The target was a ribosomal L7Ae/L30e/S12e/Gadd45 family protein from Clostridia: MSDAKVWGLIGLASRAGQVASGESACEIALRRGEAALVLLDEGASAGARKALSDACVYRGVPLFIVEAGRIAASIGKPGRMAAAVKPGSLAQQLQRLLQPDSNI

The starting design was a 65-residue minibinder: DDYYEYYWEGDPDPRLRRKRRLLLPLYEIGYEFQELYEEITGDEELAFSYYFSFGDIVSEIILSQ

Folding the sequences together gives this model.
Amino acid sequence: MSDAKVWGLIGLASRAGQVASGESACEIALRRGEAALVLLDEGASAGARKALSDACVYRGVPLFIVEAGRIAASIGKPGRMAAAVKPGSLAQQLQRLLQPDSNI
Amino acid sequence: DDYYEYYWEGDPDPRLRRKRRLLLPLYEIGYEFQELYEEITGDEELAFSYYFSFGDIVSEIILSQ
């Protein structure tokens, strides 16, 4: 239910140019302070997970581990394991849906 | 700077970038409707369905050239 809303928003964000995908793109976005959140496929390598997790912690950016294949399907780019979302209304909508406190 | 902007938008074509920028304010219209519809009806699932349907339609119109 909330998963469908998340992937719908990612699809809209991608079409509006608000998504950077791929591990390198996410690291660049994080270093430049231009990522509001990062998504990572659960099937990503341990190295990729550590690299992005460390970068997100250092920058204070939330990282969300998501079901395998969902990022690639939502943005229409096969094989993409990571995505960063630019700050803005879509990122805020996504953060509200992805935060564990949505149960509160 | 130009390479980073290109990377975020995914395409250097000025027409496509302009079209993508138009989607953001259009999506805001759909988002405002979703919030109001959900507030009035209490039906979050249907409210989001309308939001995404609107987003899909405007995306298809704007980007399908």

The site was largely helical, with a hydrophobic patch around the target's Leu9, Leu12, Ala16 and Leu90, bordered by Lys5, Arg15 and Gln93. Two binder helices lay across it, while a binder loop reached toward the target's Glu34 and Lys86.

Nothing was tested at the bench: all structures and effects on binding came from a model. Each step mutated the baseline, the best binder so far, and was compared with it.

## Step 1: positions 48 and 52

We begin on the binder's second helix, with Phe48Val/Phe52His. Both phenylalanines rested against the target's Lys5, and Phe52 also covered Gly8, Leu9 and Leu12. The pair came out behind in the prediction. Val48 still met Lys5, but His52 lost both leucines, so reduced hydrophobic cover was a plausible cause.

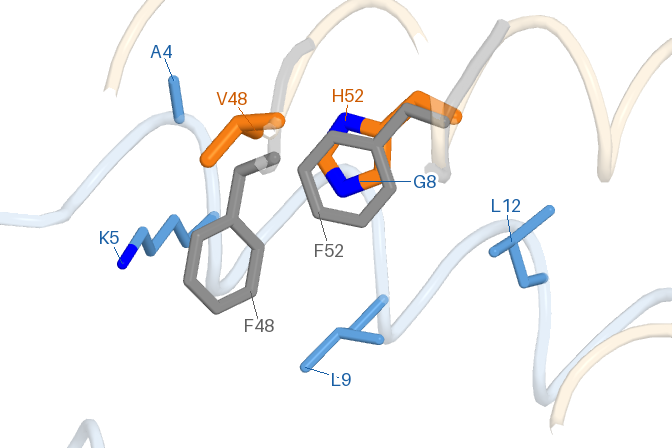
Phe48Val/Phe52His near Lys5, Gly8, Leu9 and Leu12, with old side chains gray, new ones orange and target residues blue. In every panel, a dashed line is a polar contact in that particular model; the text counts only contacts that most of the models share.

## Step 2: position 63

Leu63Val shortened a side chain that lay against the target's Arg15. Predicted affinity was far lower, and the model could not place the binder reliably. Valine has less reach and suits helices less well, and either might have mattered.

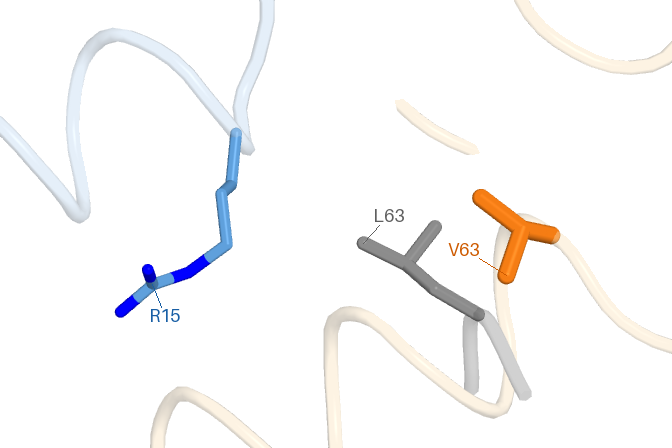
Leu63Val beside the target's Arg15.

## Step 3: positions 23 and 59

Leu23Glu/Ser59Asp put acids at two positions touching the target's Arg15; Leu23 also contacted Ala16. This was computed to be strongly unfavorable, with no dependable binding arrangement. Opposite charges can attract, but that perhaps failed to repay the lost nonpolar packing.

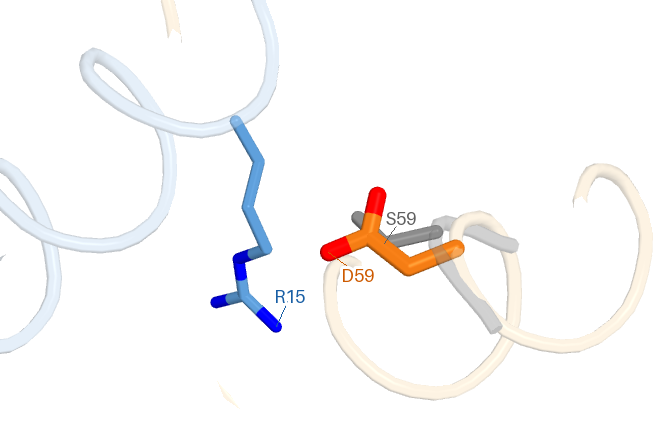
Ser59Asp, overlaid on the earlier pose, by the target's Arg15.

## Step 4: positions 51 and 63

Next came Tyr51Trp/Leu63Phe. Tyr51 sat against the target's Leu9 and Leu12 and hydrogen-bonded to Gln93, while Leu63 flanked Arg15. The variant fell far behind in the prediction, and its placement was uncertain. Tryptophan lacks tyrosine's hydroxyl, though either larger side chain could have fitted poorly.

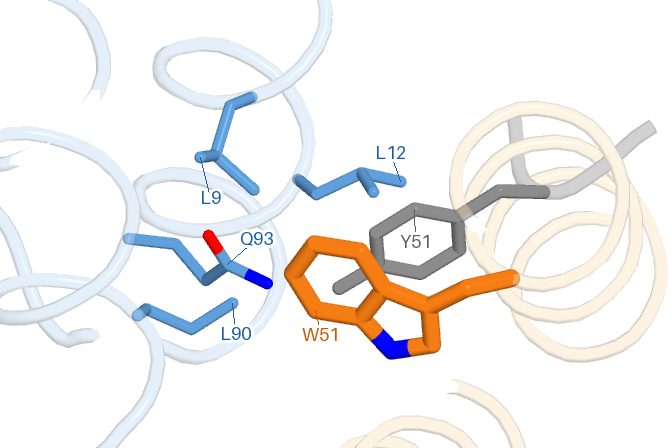
Tyr51Trp among the target's Leu9, Leu12, Leu90 and Gln93.

## Step 5: position 3

Tyr3Ala removed a loop ring that only grazed the target's Arg32. It was predicted to be harmless, without improving on the baseline, which stayed. Ala3 made no lasting contact, suggesting that the ring had contributed little.

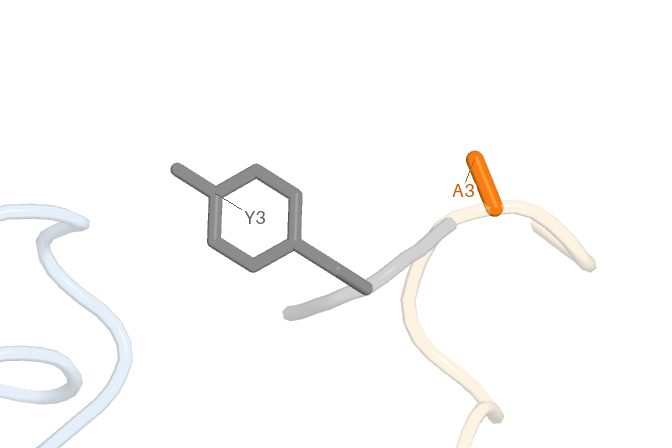
Tyr3Ala, with the old binder overlaid on the new pose and no target residue close enough to draw.

## Step 6: positions 56 and 59

Asp56Glu/Ser59Arg altered two neighbors of the target's Arg15: Asp56 formed a salt bridge with it, and Ser59 leaned against it. Predicted affinity was lower. Glu56 kept the bridge, but Arg59 brought a positive charge close to Arg15, making repulsion a likely explanation. The binder's loop contacts also shifted.

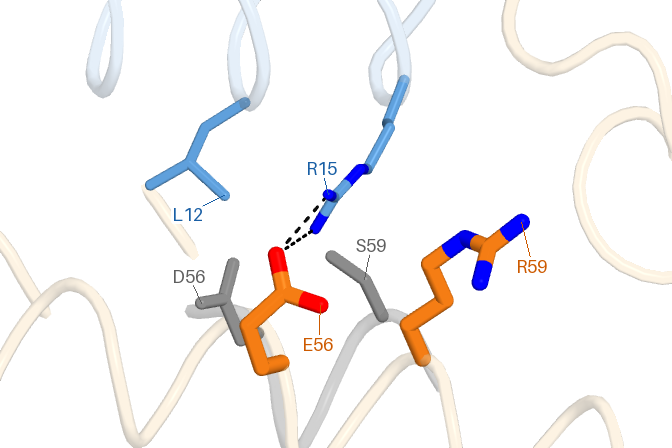
Asp56Glu/Ser59Arg near the target's Leu12 and Arg15.

## Step 7: positions 20 and 45

Consider Arg20Glu/Glu45Met. Arg20 hydrogen-bonded to the target's backbone at Ser14 and Arg15 and touched Ala16, whereas Glu45 had no regular partner. The combination was predicted to be very harmful, leaving the binder's position unresolved. Glutamate cannot donate hydrogen bonds as arginine does, so suspicion fell on position 20, although it was not changed alone.

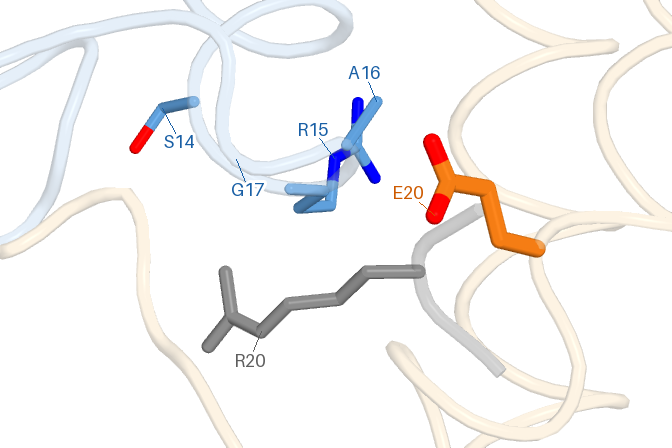
Arg20Glu, overlaid on the earlier pose, by the target's Ser14, Arg15, Ala16 and Gly17.

## Step 8: positions 4 and 23

In Tyr4Gln/Leu23Glu, the tyrosine had covered the target's Ile28, Ala29 and Arg32 and hydrogen-bonded to Glu34; the leucine had met Arg15 and Ala16. Predicted affinity was much lower, with no trustworthy complex. Both mutations gave up nonpolar surface, and Leu23Glu again appeared in a large setback, though never by itself.

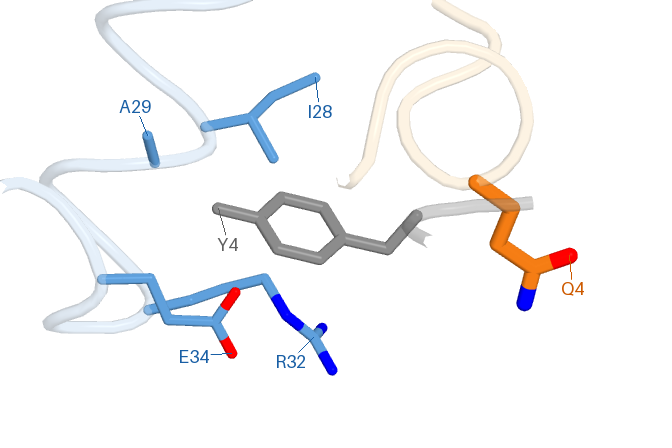
Tyr4Gln, overlaid on the earlier pose, near the target's Ile28, Ala29, Arg32 and Glu34.

## Step 9: position 9

Glu9Tyr replaced a loop residue that just brushed the target's Gly17. The prediction was essentially level, so the baseline remained. Tyr9 found no stable partner, and the binder's Trp8 lost its hydrogen bond to the target's Glu34, apparently at little cost.

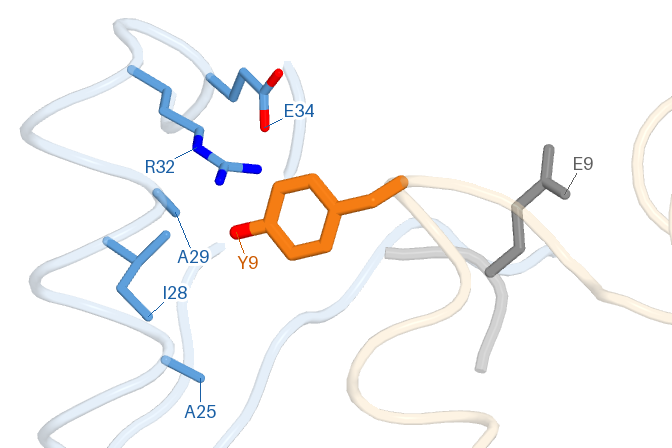
Glu9Tyr, with the old binder overlaid on the new pose, and the target's Ala25, Ile28, Ala29, Arg32 and Glu34.

## Step 10: positions 11 and 48

Asp11Glu/Phe48Met changed a loop residue with no consistent target contact and the ring beside the target's Lys5. The pair was computed to be highly unfavorable. Met48 still touched Lys5, Glu11 stayed unengaged, and the binder's Tyr4 left the target's Ile28 and Arg32. Losing the ring may have hurt, but these contacts hardly explained so large a drop.

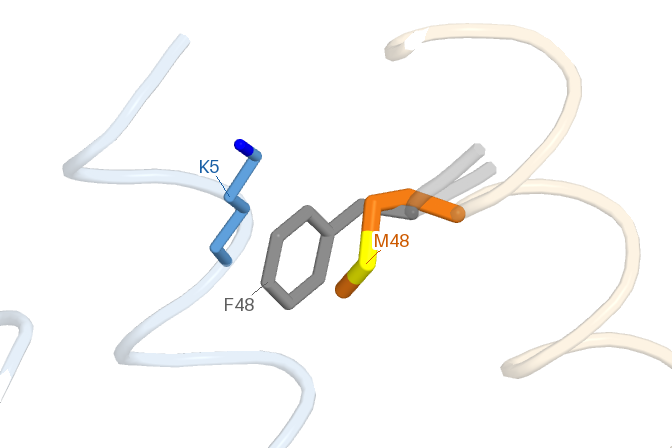
Phe48Met next to the target's Lys5.

## Step 11: position 48

Phe48Trp enlarged that same ring against the target's Lys5. It came out ahead in the prediction and became the baseline. Trp48 kept Lys5 and also reached Leu9 and Leu97, so the broader indole probably buried hydrophobic surface that phenylalanine had missed.

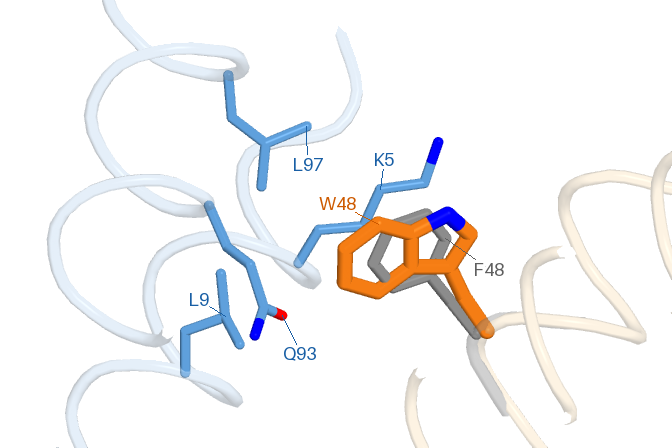
Phe48Trp with the target's Lys5, Leu9, Gln93 and Leu97.

## Step 12: positions 31 and 55

Then came Tyr31His/Gly55Asp. Tyr31 lay on the target's Gln93 and hydrogen-bonded to Arg96, and Gly55 was marginally in contact with Leu12. The prediction put this variant far behind, without a credible docking. Histidine might have fallen short of Arg96, or aspartate might have crowded a charge against Leu12.

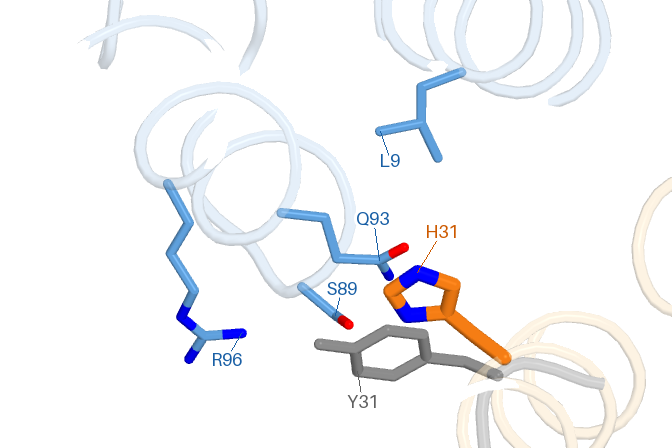
Tyr31His, overlaid on the earlier pose, near the target's Leu9, Ser89, Gln93 and Arg96.

## Step 13: position 25

Pro25Ile changed a first-helix residue that made no sustained contact with the target. It was predicted to be helpful and joined Trp48 in the baseline. Ile25 also stayed clear of the target, while the binder's Arg20 gained contact with Gly17 and its Tyr4 left Glu34. Proline lacks the backbone hydrogen that helices use, so replacing it may have steadied this one.

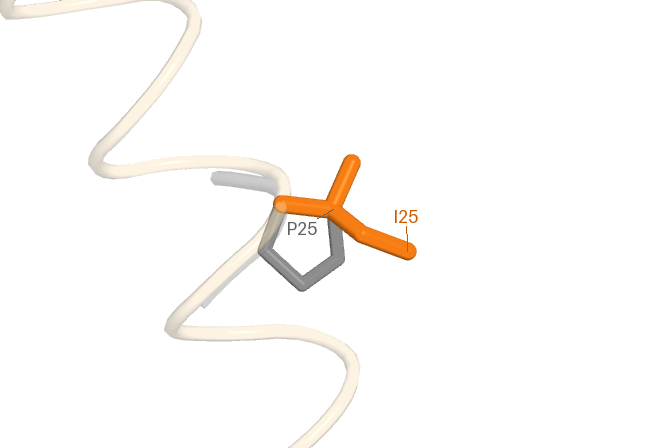
Pro25Ile, with no target residue near enough to show.

## Step 14: positions 52 and 56

Phe52Leu/Asp56Tyr replaced the ring over the target's Lys5, Gly8, Leu9 and Leu12, along with the acid paired with Arg15. Predicted affinity was higher, and both mutations were carried forward. Leu52 held Gly8 and Leu9, although it and the binder's Tyr51 both lost Leu12.

Tyr56 now lay against the target's Arg15, which gained a hydrogen bond from the binder's Ser59 and a salt bridge with its Glu60. Surrounding the arginine this way may have driven the gain, but neither mutation was isolated.

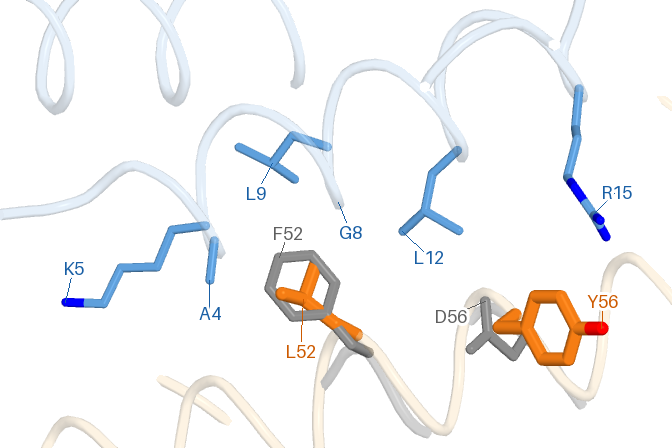
Phe52Leu/Asp56Tyr along the target's Lys5, Gly8, Leu9, Leu12 and Arg15.

## Step 15: position 52

Leu52Met revisited the side chain on the target's Gly8 and Leu9. It was computed to be neutral, and leucine was retained. Met52 added Leu12, and the binder's Tyr56 picked up the target's Gly11 and a hydrogen bond to the Gly8 backbone. Extra contacts evidently did not guarantee a better prediction.

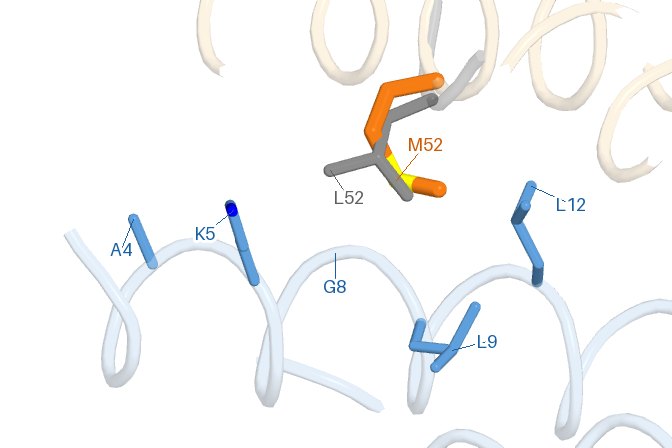
Leu52Met by the target's Gly8, Leu9 and Leu12.

## Step 16: position 3

Tyr3Leu returned to the loop tyrosine, by now skimming the target's Ala25 and Arg80. Predicted affinity was about unchanged, and the baseline stood. Leu3 only brushed Ala25 and Ile28, again suggesting a peripheral position.

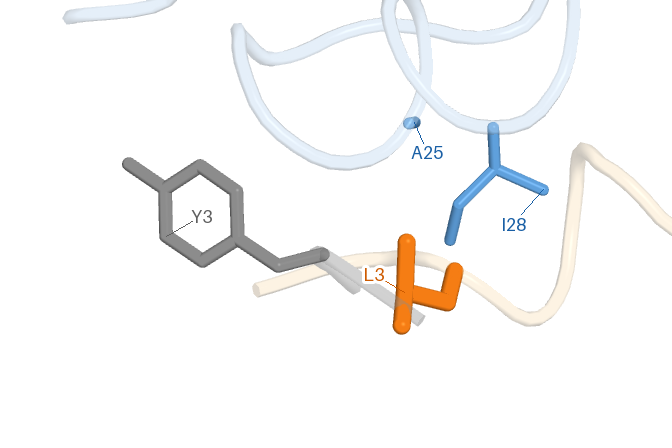
Tyr3Leu, with the old binder overlaid on the new pose, near the target's Ala25 and Ile28.

## Step 17: positions 48 and 63

Trp48Asp/Leu63Phe exchanged the indole spanning the target's Lys5, Leu9 and Leu97, and the leucine beside Arg15. The pair was predicted to be severely harmful. Asp48 formed a salt bridge with Lys5, but the binder's Glu44 lost its own, and the contacts from position 48 to both leucines vanished. Lost hydrophobic burial was a likely factor, although Phe63, still on Arg15, could have contributed.

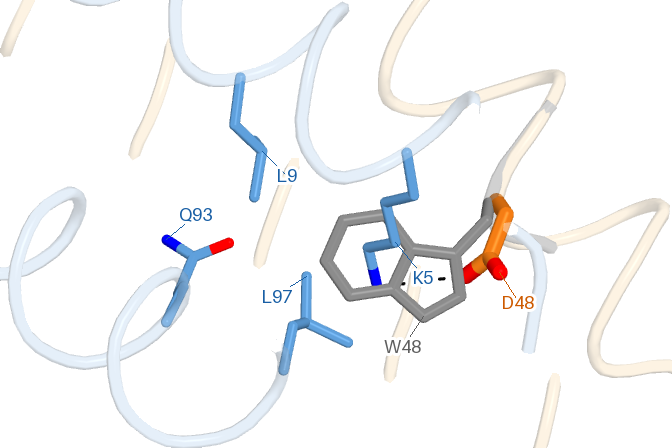
Trp48Asp with the target's Lys5, Leu9, Gln93 and Leu97.

## Step 18: positions 27 and 63

In Tyr27Lys/Leu63Met, the tyrosine had rested on the target's Leu12 and Leu90 and hydrogen-bonded to the Leu12 backbone; Leu63 had touched Arg15. This came out far behind in the prediction, with no reliably modelled complex. Lysine probably suited that hydrophobic patch poorly, but every variant replacing Leu63 had also fared badly.

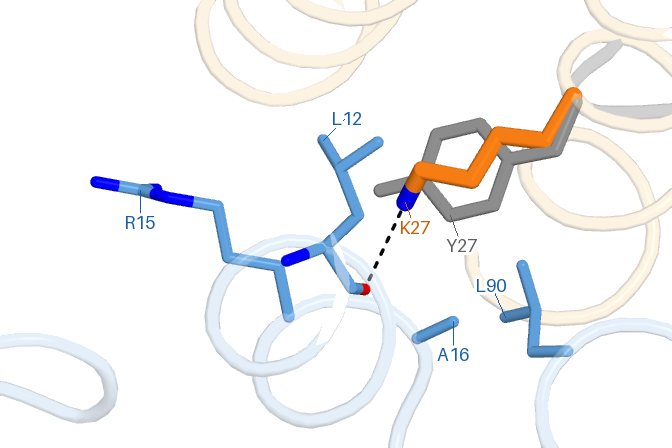
Tyr27Lys near the target's Leu12, Arg15, Ala16 and Leu90.

## What the target wanted

The best design, from step 14, carried Pro25Ile/Phe48Trp/Phe52Leu/Asp56Tyr: DDYYEYYWEGDPDPRLRRKRRLLLILYEIGYEFQELYEEITGDEELAWSYYLSFGYIVSEIILSQ

It came out far ahead of the start in the prediction, with a confidently modelled interface.

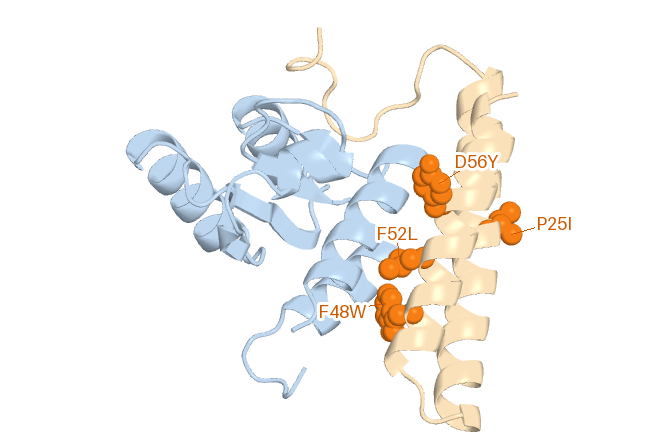
The final complex, with the target pale blue, the binder pale orange and side chains changed from the start as orange spheres.

The predictions favored hydrophobic cover of the target's leucines: tryptophan at binder position 48, reaching Leu9 and Leu97, and leucine or methionine at 52. They also favored retaining Tyr27, Tyr31 and Tyr51, which combined packing with hydrogen bonds, and Arg20, which bound the target's backbone, though these four were changed only in pairs with other mutations.

Around the target's Arg15, the favored arrangement was the binder's Tyr56, Ser59, Glu60 and Leu63, with Leu23 on the target's neighboring Ala16. Within the binder's first helix, isoleucine was preferred to proline at 25, while loop positions 3 and 9 tolerated the changes tried.

The predictions argued against shortening Leu63 to valine and, on evidence from paired mutations, against a positive charge at 59 or trading hydrophobic packing for charge at 23, 27 or 48.